# Substitutions in a nanobody against hemerythrin

The target is hemerythrin from a Bacteroidales bacterium.

Target sequence: MNLFDWNENYSVNIKSIDEDHQGMFRIINQLYDAISHGKTKGILTEIIAQLVDYTKTHFRREELFFSTTNYPDSVDHKIQHELFIEKIETLKNQFEAEGKQISVELIKFLSDWLINHILISDKKYMVHLKKYGLV

Starting nanobody, numbered sequentially rather than by an antibody scheme: QVQLQESGGGLVQAGGSLRLSCTYSGQTSDIFYMGWFRQAPGKERETVATIRSKDGPTQYADAVKGRFTISRDNAKDTVYLEMNSLKPEDTAVYYCASASYDSPGGRFDNWGQGTQVTVSS

Predicted starting complex, target first:
């Protein structure tokens, strides 16, 4: 069962970034499916770690594009990335300590954050990065 | 539910200084970042300086590095922006904002009303 289905409304018209976002959707859907099927804490922990690592790599890609193009809102965007990492690390630690009773909070955070960040904040950089030929 | 109130704006000569203040109240334990932003006429709002609530790391826009300092006084629930060596290009409405731990998409989601800073040549 998928929490997210990719569609063109999520696209920022930059192939590498869209591929990153699609990868994040896949890992979040894997986590959602594993929770729904009662998979072990060890399996859920591995998927959460995979998501954290994938997301950090994706954020580094975006931040590199910001620095090489002098994106005016790069400081604000990086803070949003830091907020996500701080929150996901906190929820990951709570999950490791408390198990399944915080799984719903984790999934809600991931879904709310990702949709809002992509549709609002990531869409803002489309015009700027396109000027520098990023596709 | 964080309320923000700016003060300290005004008219100042180029090369002068101002100190902006922002008091915050309400559910302040949920604050992750505080920041100062500005919007000049006909331009998009931009980040000036930010400070992380938990442990105090700061970041600055390149245009203000070395001239502006953000700081926080937890005893007064106030964040400050010390602005030195002001230039006409610093003329803008300055906004205080906060990002909470549960803000949608990690954005700054609470904003003050803004305070005008005008730097004359």
């Amino acid at each position: 069962m998928n929490l997210f289905d990719w569609n063109e409304n999520y696209s920022v018209n930059i192939k590498s970034i869209d591929e990153d976002h699609q990868g994040m959707f896949r890992i979040i859907n894997q986590l959602y499916d594993a929770i729904s099927h009662g998979k072990t804490k060890g399996i859920l922990t591995e998927i959460i770690a995979q998501l954290v690592d994938y997301t950090k790599t994706h954020f580094r890609r975006e931040e590199l594009f910001f620095s090489t193009t002098n994106y005016p809102d790069s400081v604000d965007h990086k803070i949003q990335h830091e907020l996500f990492i701080e929150k996901i690390e906190t929820l990951k630690n709570q999950f490791e300590a408390e198990g399944k009773q915080i799984s719903v909070e984790l999934i809600k955070f991931l879904s709310d954050w990702l949709i809002n960040h992509i549709l609002i904040s990531d869409k803002k950089y489309m015009v700027h990065l396109k000027k520098y030929g990023l596709v | 539910q964080v309320q923000l109130q700016e003060s300290g704006g005004g008219l100042v000569q180029a090369g002068g200084s101002l100190r902006l203040s922002c008091t915050y109240s309400g559910q302040t334990s949920d604050i992750f970042y505080m920041g100062w932003f500005r919007q000049a006429p006909g331009k998009e709002r931009e980040t000036v300086a930010t400070i992380r609530s938990k442990d105090g790391p700061t970041q600055y826009a390149d245009a203000v590095k070395g001239r502006f300092t953000i700081s926080r006084d937890n005893a007064k629930d106030t964040v400050y922006l010390e602005m030195n060596s002001l230039k006409p290009e610093d003329t803008a409405v300055y906004y205080c904002a906060s990002a909470s731990y549960d803000s949608p998409g990690g954005r700054f989601d609470n904003w003050g009303q803004g305070t005008q800073v005008t730097v004359s040549s």

All structures and binding outcomes described here are computed predictions, and none has been measured.

## CDR3, CDR1 and the helical face

What happens when the nanobody's CDR3 takes G105S/G106N? Both glycines graze target Q80 and W113, with G105 also near N116 and H117, and G106 near L83. By the score, this design is inferior to the start, and it has no reliable pose. Side chains may crowd this close approach or restrict the loop's backbone, though neither substitution can be blamed alone.

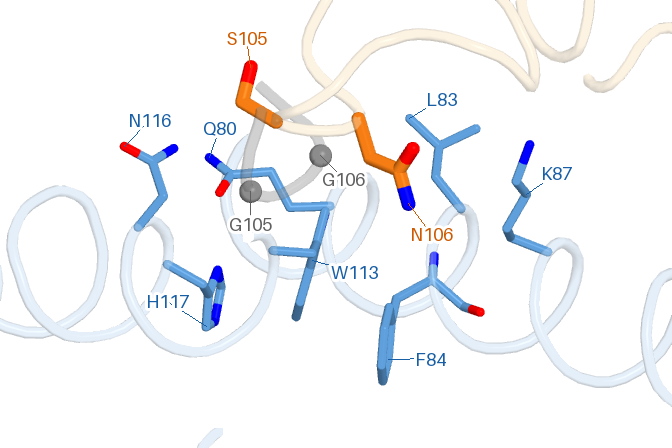
G105S/G106N near target Q80, L83, W113 and N116, with old side chains in gray, new ones in orange and target residues in blue. In every panel, a dashed line is a polar contact in that particular model; a bond that most other predictions lack is treated as absent in the text.

Does M34V matter, given that this CDR1 methionine has no steady contact with the target? The design scores about level with the start, which remains the running best. Valine makes no steady contact either, so the interface probably feels little of the change.

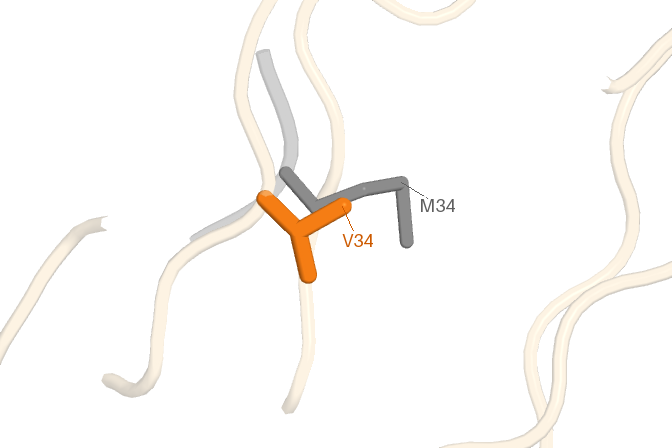
M34V, with no target residue close enough to draw.

How does F32L fare in CDR1, where the phenylalanine packs against target E82 and L83? The score is essentially unchanged, and the substitution is not kept. Leucine retains only L83, and framework T47 loses target V75. Meanwhile, binder Y33 reaches L83, Y101 packs against K87, and R52 forms a salt bridge with E86. These gains plausibly offset the losses.

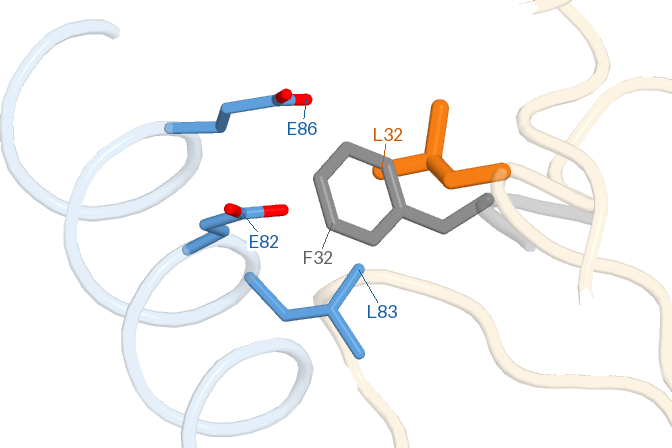
F32L beside target E82, L83 and E86.

What does S103R/G105H/F108Y do to CDR3? S103 brushes target L83, G105 lies lightly against the W113 region, and F108 packs on I79. The result is inferior by the score, with no dependable placement. Arginine adds bulk and charge near one hydrophobic side chain, and tyrosine brings a hydroxyl toward another; either could be costly, as could the histidine.

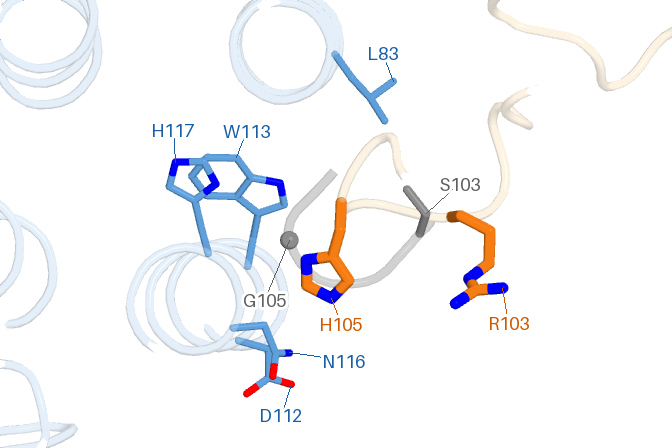
S103R and G105H among target L83, D112, W113, N116 and H117.

What follows from F32L/T50V/R107V, which alters contacts from F32 to target E82 and L83, from CDR2's T50 to I79, and from CDR3's R107 to I120? The score ranks it inferior to the start, and its pose is uncertain. Since F32L alone is tolerated, suspicion falls on the valines or the combination. They remove threonine's hydroxyl and arginine's reach and charge.

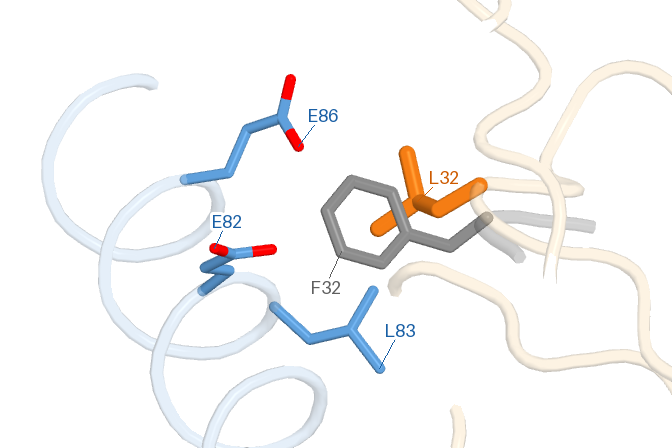
F32L next to target E82, L83 and E86.

How does F32Q/Y33N/G106R compare? Binder F32 rests on target E82 and L83, Y33 packs on I79 and hydrogen-bonds to E82, and G106 skims the surface. This design is inferior by the score and finds no convincing pose. Replacing both rings with amides probably uncovers the I79 and L83 patch, while arginine may not fit where glycine sat.

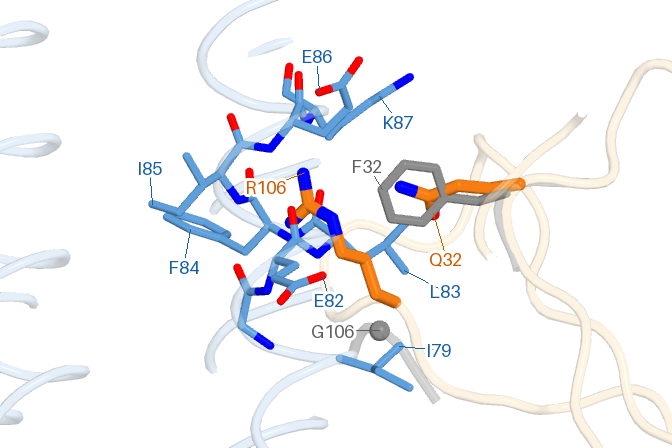
F32Q and G106R, laid onto the earlier design's pose, near target I79, E82, L83 and E86.

What about Y101L/S103R, when both original CDR3 residues only graze target L83, and Y101 also E86 and K87? The start stays ahead, as this design is inferior by the score and cannot be placed with confidence. Such light contacts explain little, although an arginine close to target K87 could bring charge repulsion.

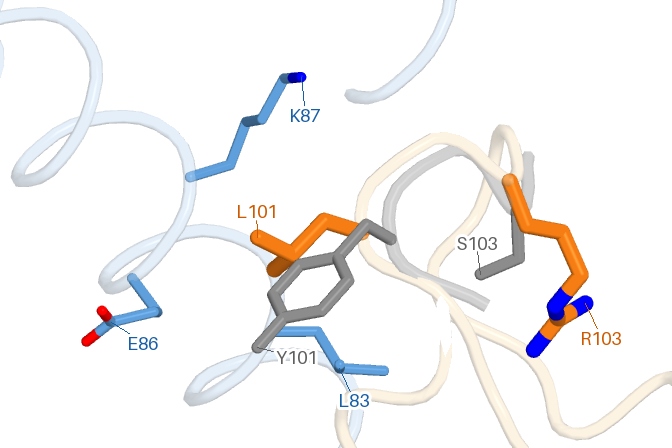
Y101L/S103R facing target L83, E86 and K87.

What comes of R107Y alone, replacing the arginine that packs against target I120? By the score it is inferior, and no trustworthy pose emerges. This time the loss belongs to one substitution. A flexible, charged side chain probably suits this spot, where I120 lies among polar residues, better than a rigid ring.

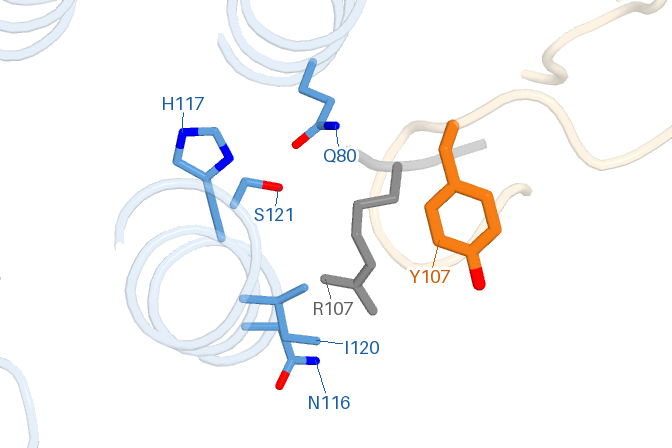
R107Y amid target Q80, N116, H117, I120 and S121.

Where does Y33V/Q59K/S100D lead? Binder Y33 engages target I79 and E82, Q59 in CDR2 packs on V75, and S100 just reaches L83. It leads to a design inferior by the score, with an unresolved pose. Valine cannot supply the hydrogen bond to E82, and the two new charges fall near hydrophobic residues, so several causes are plausible.

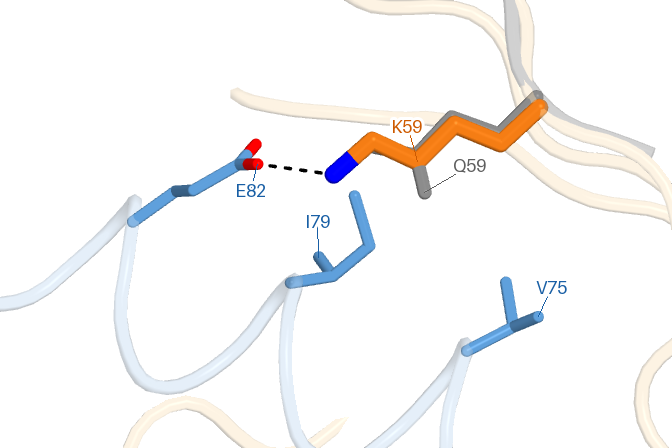
Q59K near target V75, I79 and E82.

## The CDR3 tip and the W113 region

What is the effect of P104N, at a proline that lightly touches target N116? The score hardly moves, so the start remains the running best. Asparagine has no steady target contact, while binder Y101 gains packing on L83. The loop apparently does not depend on proline's rigidity.

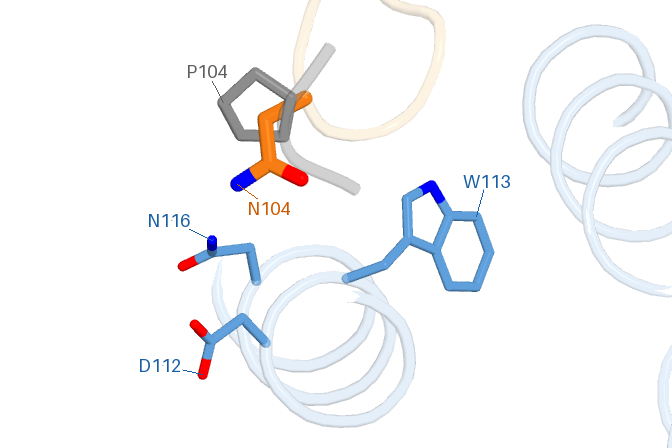
P104N near target D112, W113 and N116.

How does D30N/P104K/G105F perform? D30 in CDR1 has no steady contact, P104 grazes target N116, and G105 skirts Q80, W113, N116 and H117. This design is superior by the score and becomes the running best, carrying all three substitutions forward.

N30 still makes no steady contact, but K104 packs on target F109, and F105 on W113 and N116. Binder T50 also gains V75, R107 gains Q80, and the S103 backbone hydrogen-bonds to K87. Lysine's long hydrocarbon stem and phenylalanine's ring probably cover aromatic surface that was underused, though their separate contributions are unknown.

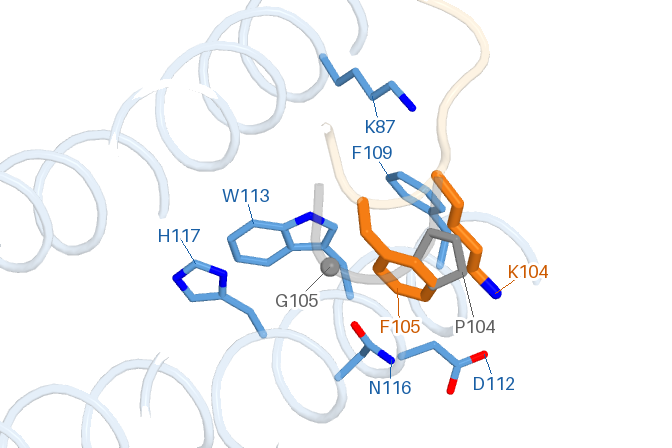
P104K and G105F with target K87, F109, W113 and N116.

What happens to this running best with S103R/F105T, given S103's backbone bond to target K87 and F105's packing on W113 and N116? It becomes far inferior by the score and loses its well-defined pose. Threonine likely cannot replace the ring's broad contact. Arginine keeps the backbone atoms but might displace them; it has accompanied a loss each time, though never alone.

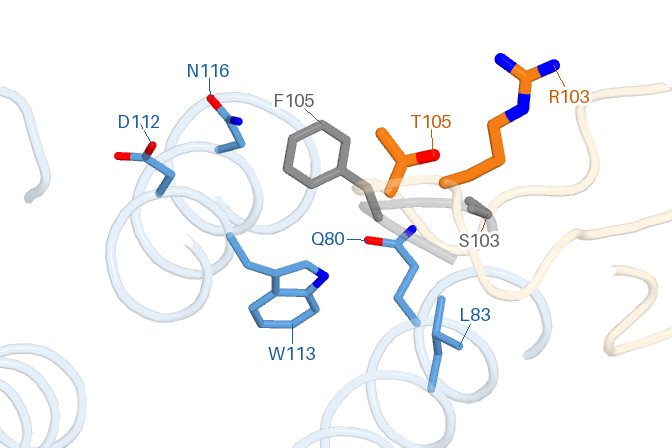
S103R/F105T among target Q80, L83, W113 and N116.

## Around V75, I79 and the glutamates

How does the interface respond to T50V/Q59V/G106M? Binder T50 packs on target V75 and I79, Q59 on V75, and G106 grazes I79, Q80 and L83. The score puts this design far inferior to the running best, and its placement is unreliable. Added hydrophobicity is not enough here: valine may be too short at 59, or methionine too large at 106.

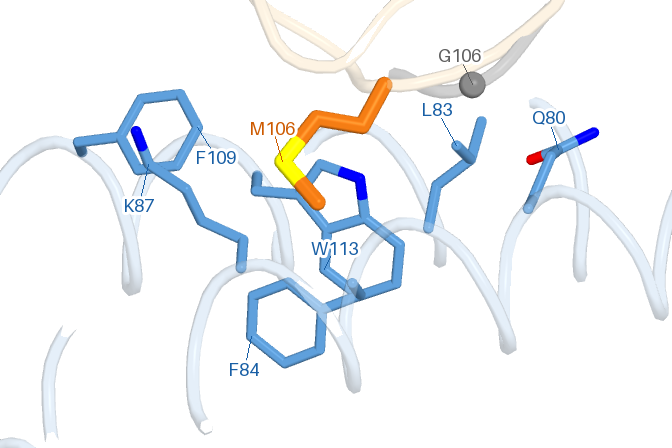
G106M near target Q80, L83, F84 and W113.

What results from F32W/Q59K/F108Y? Binder F32 now covers target I79, E82 and L83, with Q59 on V75 and F108 on I79. The design is far inferior by the score, with no settled pose. Enlarging both rings may overfill the space around I79, but the lysine, also present in an earlier loss, could contribute.

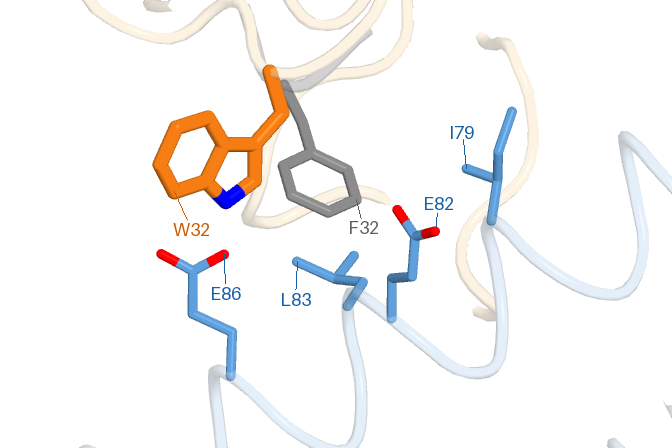
F32W, laid onto the earlier design's pose, beside target I79, E82, L83 and E86.

And Y33F/Q59Y, where Y33 packs on target I79 and E82 and hydrogen-bonds to the latter, while Q59 meets V75? By the score, the pair is far inferior, and the pose becomes doubtful. Phenylalanine keeps the ring but lacks the hydroxyl, which suggests that the bond to E82 matters. Crowding by the new tyrosine is another possibility.

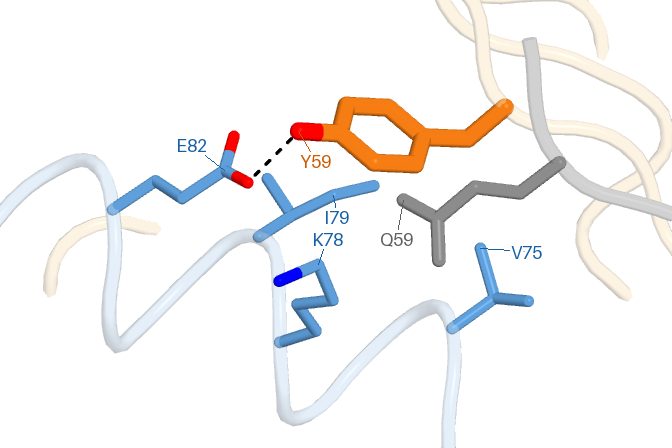
Q59Y beside target V75, K78, I79 and E82.

What does K54I do, at the CDR2 lysine that forms a salt bridge with target E86? This substitution alone leaves the design far inferior by the score, without a credible pose. Isoleucine cannot pair with a carboxylate, so the salt bridge is probably an important anchor.

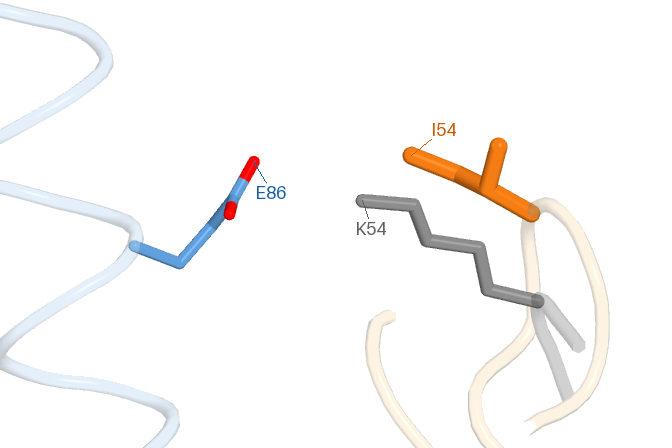
K54I opposite target E86.

## Loop positions beside the contact surface

Does P57V make a difference, when this CDR2 proline has no steady target contact? The design is superior by the score and takes over as the running best. Valine has no steady contact either, so contacts do not explain the gain. Releasing proline's backbone constraint may help CDR2 settle.

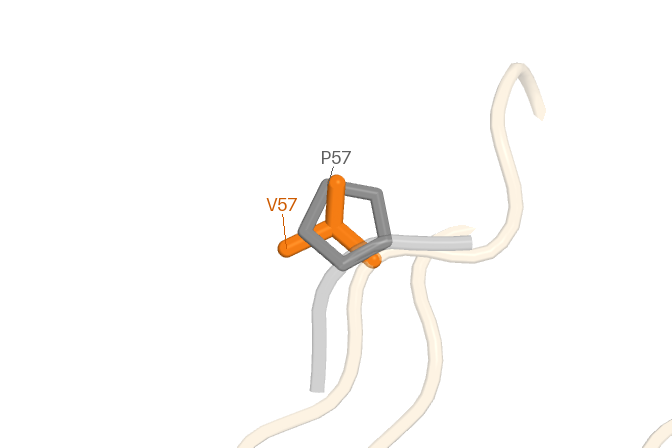
P57V, with no target residue near enough to draw.

What does T28I/A99V bring, with neither T28 in CDR1 nor A99 in CDR3 steadily touching the target? The score finds it far superior to the running best, and both substitutions are kept. Neither new residue makes a steady contact. The larger hydrophobic side chains might brace the loops, but that is conjecture, and the credit cannot be divided.

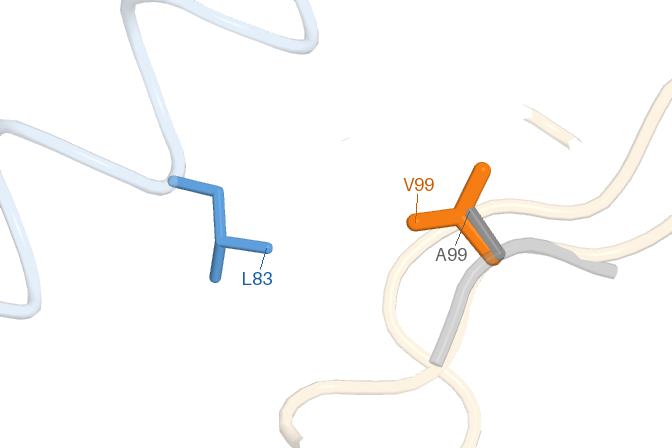
A99V in the vicinity of target L83.

## What this target asks of a binder

The best design overall carries T28I/D30N/P57V/A99V/P104K/G105F. It is far superior to the start by the score, and its interface is predicted with confidence.

Final sequence: QVQLQESGGGLVQAGGSLRLSCTYSGQISNIFYMGWFRQAPGKERETVATIRSKDGVTQYADAVKGRFTISRDNAKDTVYLEMNSLKPEDTAVYYCASVSYDSKFGRFDNWGQGTQVTVSS

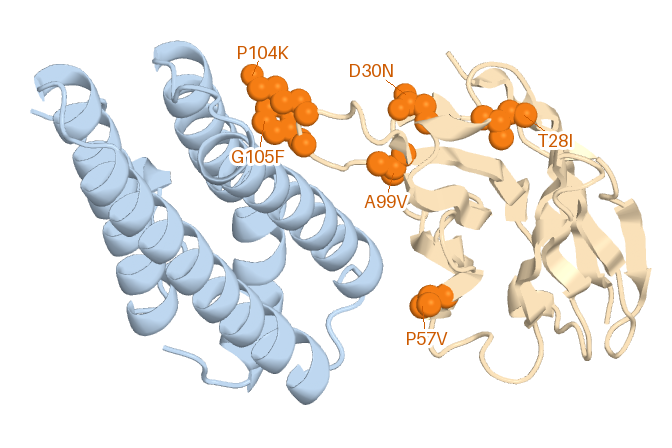
The whole final complex, with the target in pale blue, the binder in pale orange and side chains that differ from the start as orange spheres.

The predictions favor aromatic cover for target I79 and L83. Binder F32 covers both, with Y33 and F108 also on I79, and leucine is tolerated at 32 in the starting design. Binder T50 and Q59 pack against neighboring V75. At the CDR3 tip, the favored pairing is a long side chain at 104 against target F109 and an aromatic ring at 105 against W113 and N116.

Around this packing, the predictions favor matched polar partners. Binder K54 forms a salt bridge with target E86, R52 forms one with E82, and Y33 hydrogen-bonds to E82. Binder R107 packs on Q80 and I120 while hydrogen-bonding to N116 and S121. Further hydrogen bonds link binder T47 to D76 and the S103 backbone to K87. Away from direct contact, the favored designs carry V57 and the I28/V99 pair.

The clearest substitutions to avoid are K54I and R107Y, each unfavorable on its own. The predictions also disfavor designs that replace Y33, Q59 or G106, or that contain T50V, S103R or F108Y, although that evidence comes only from combined substitutions.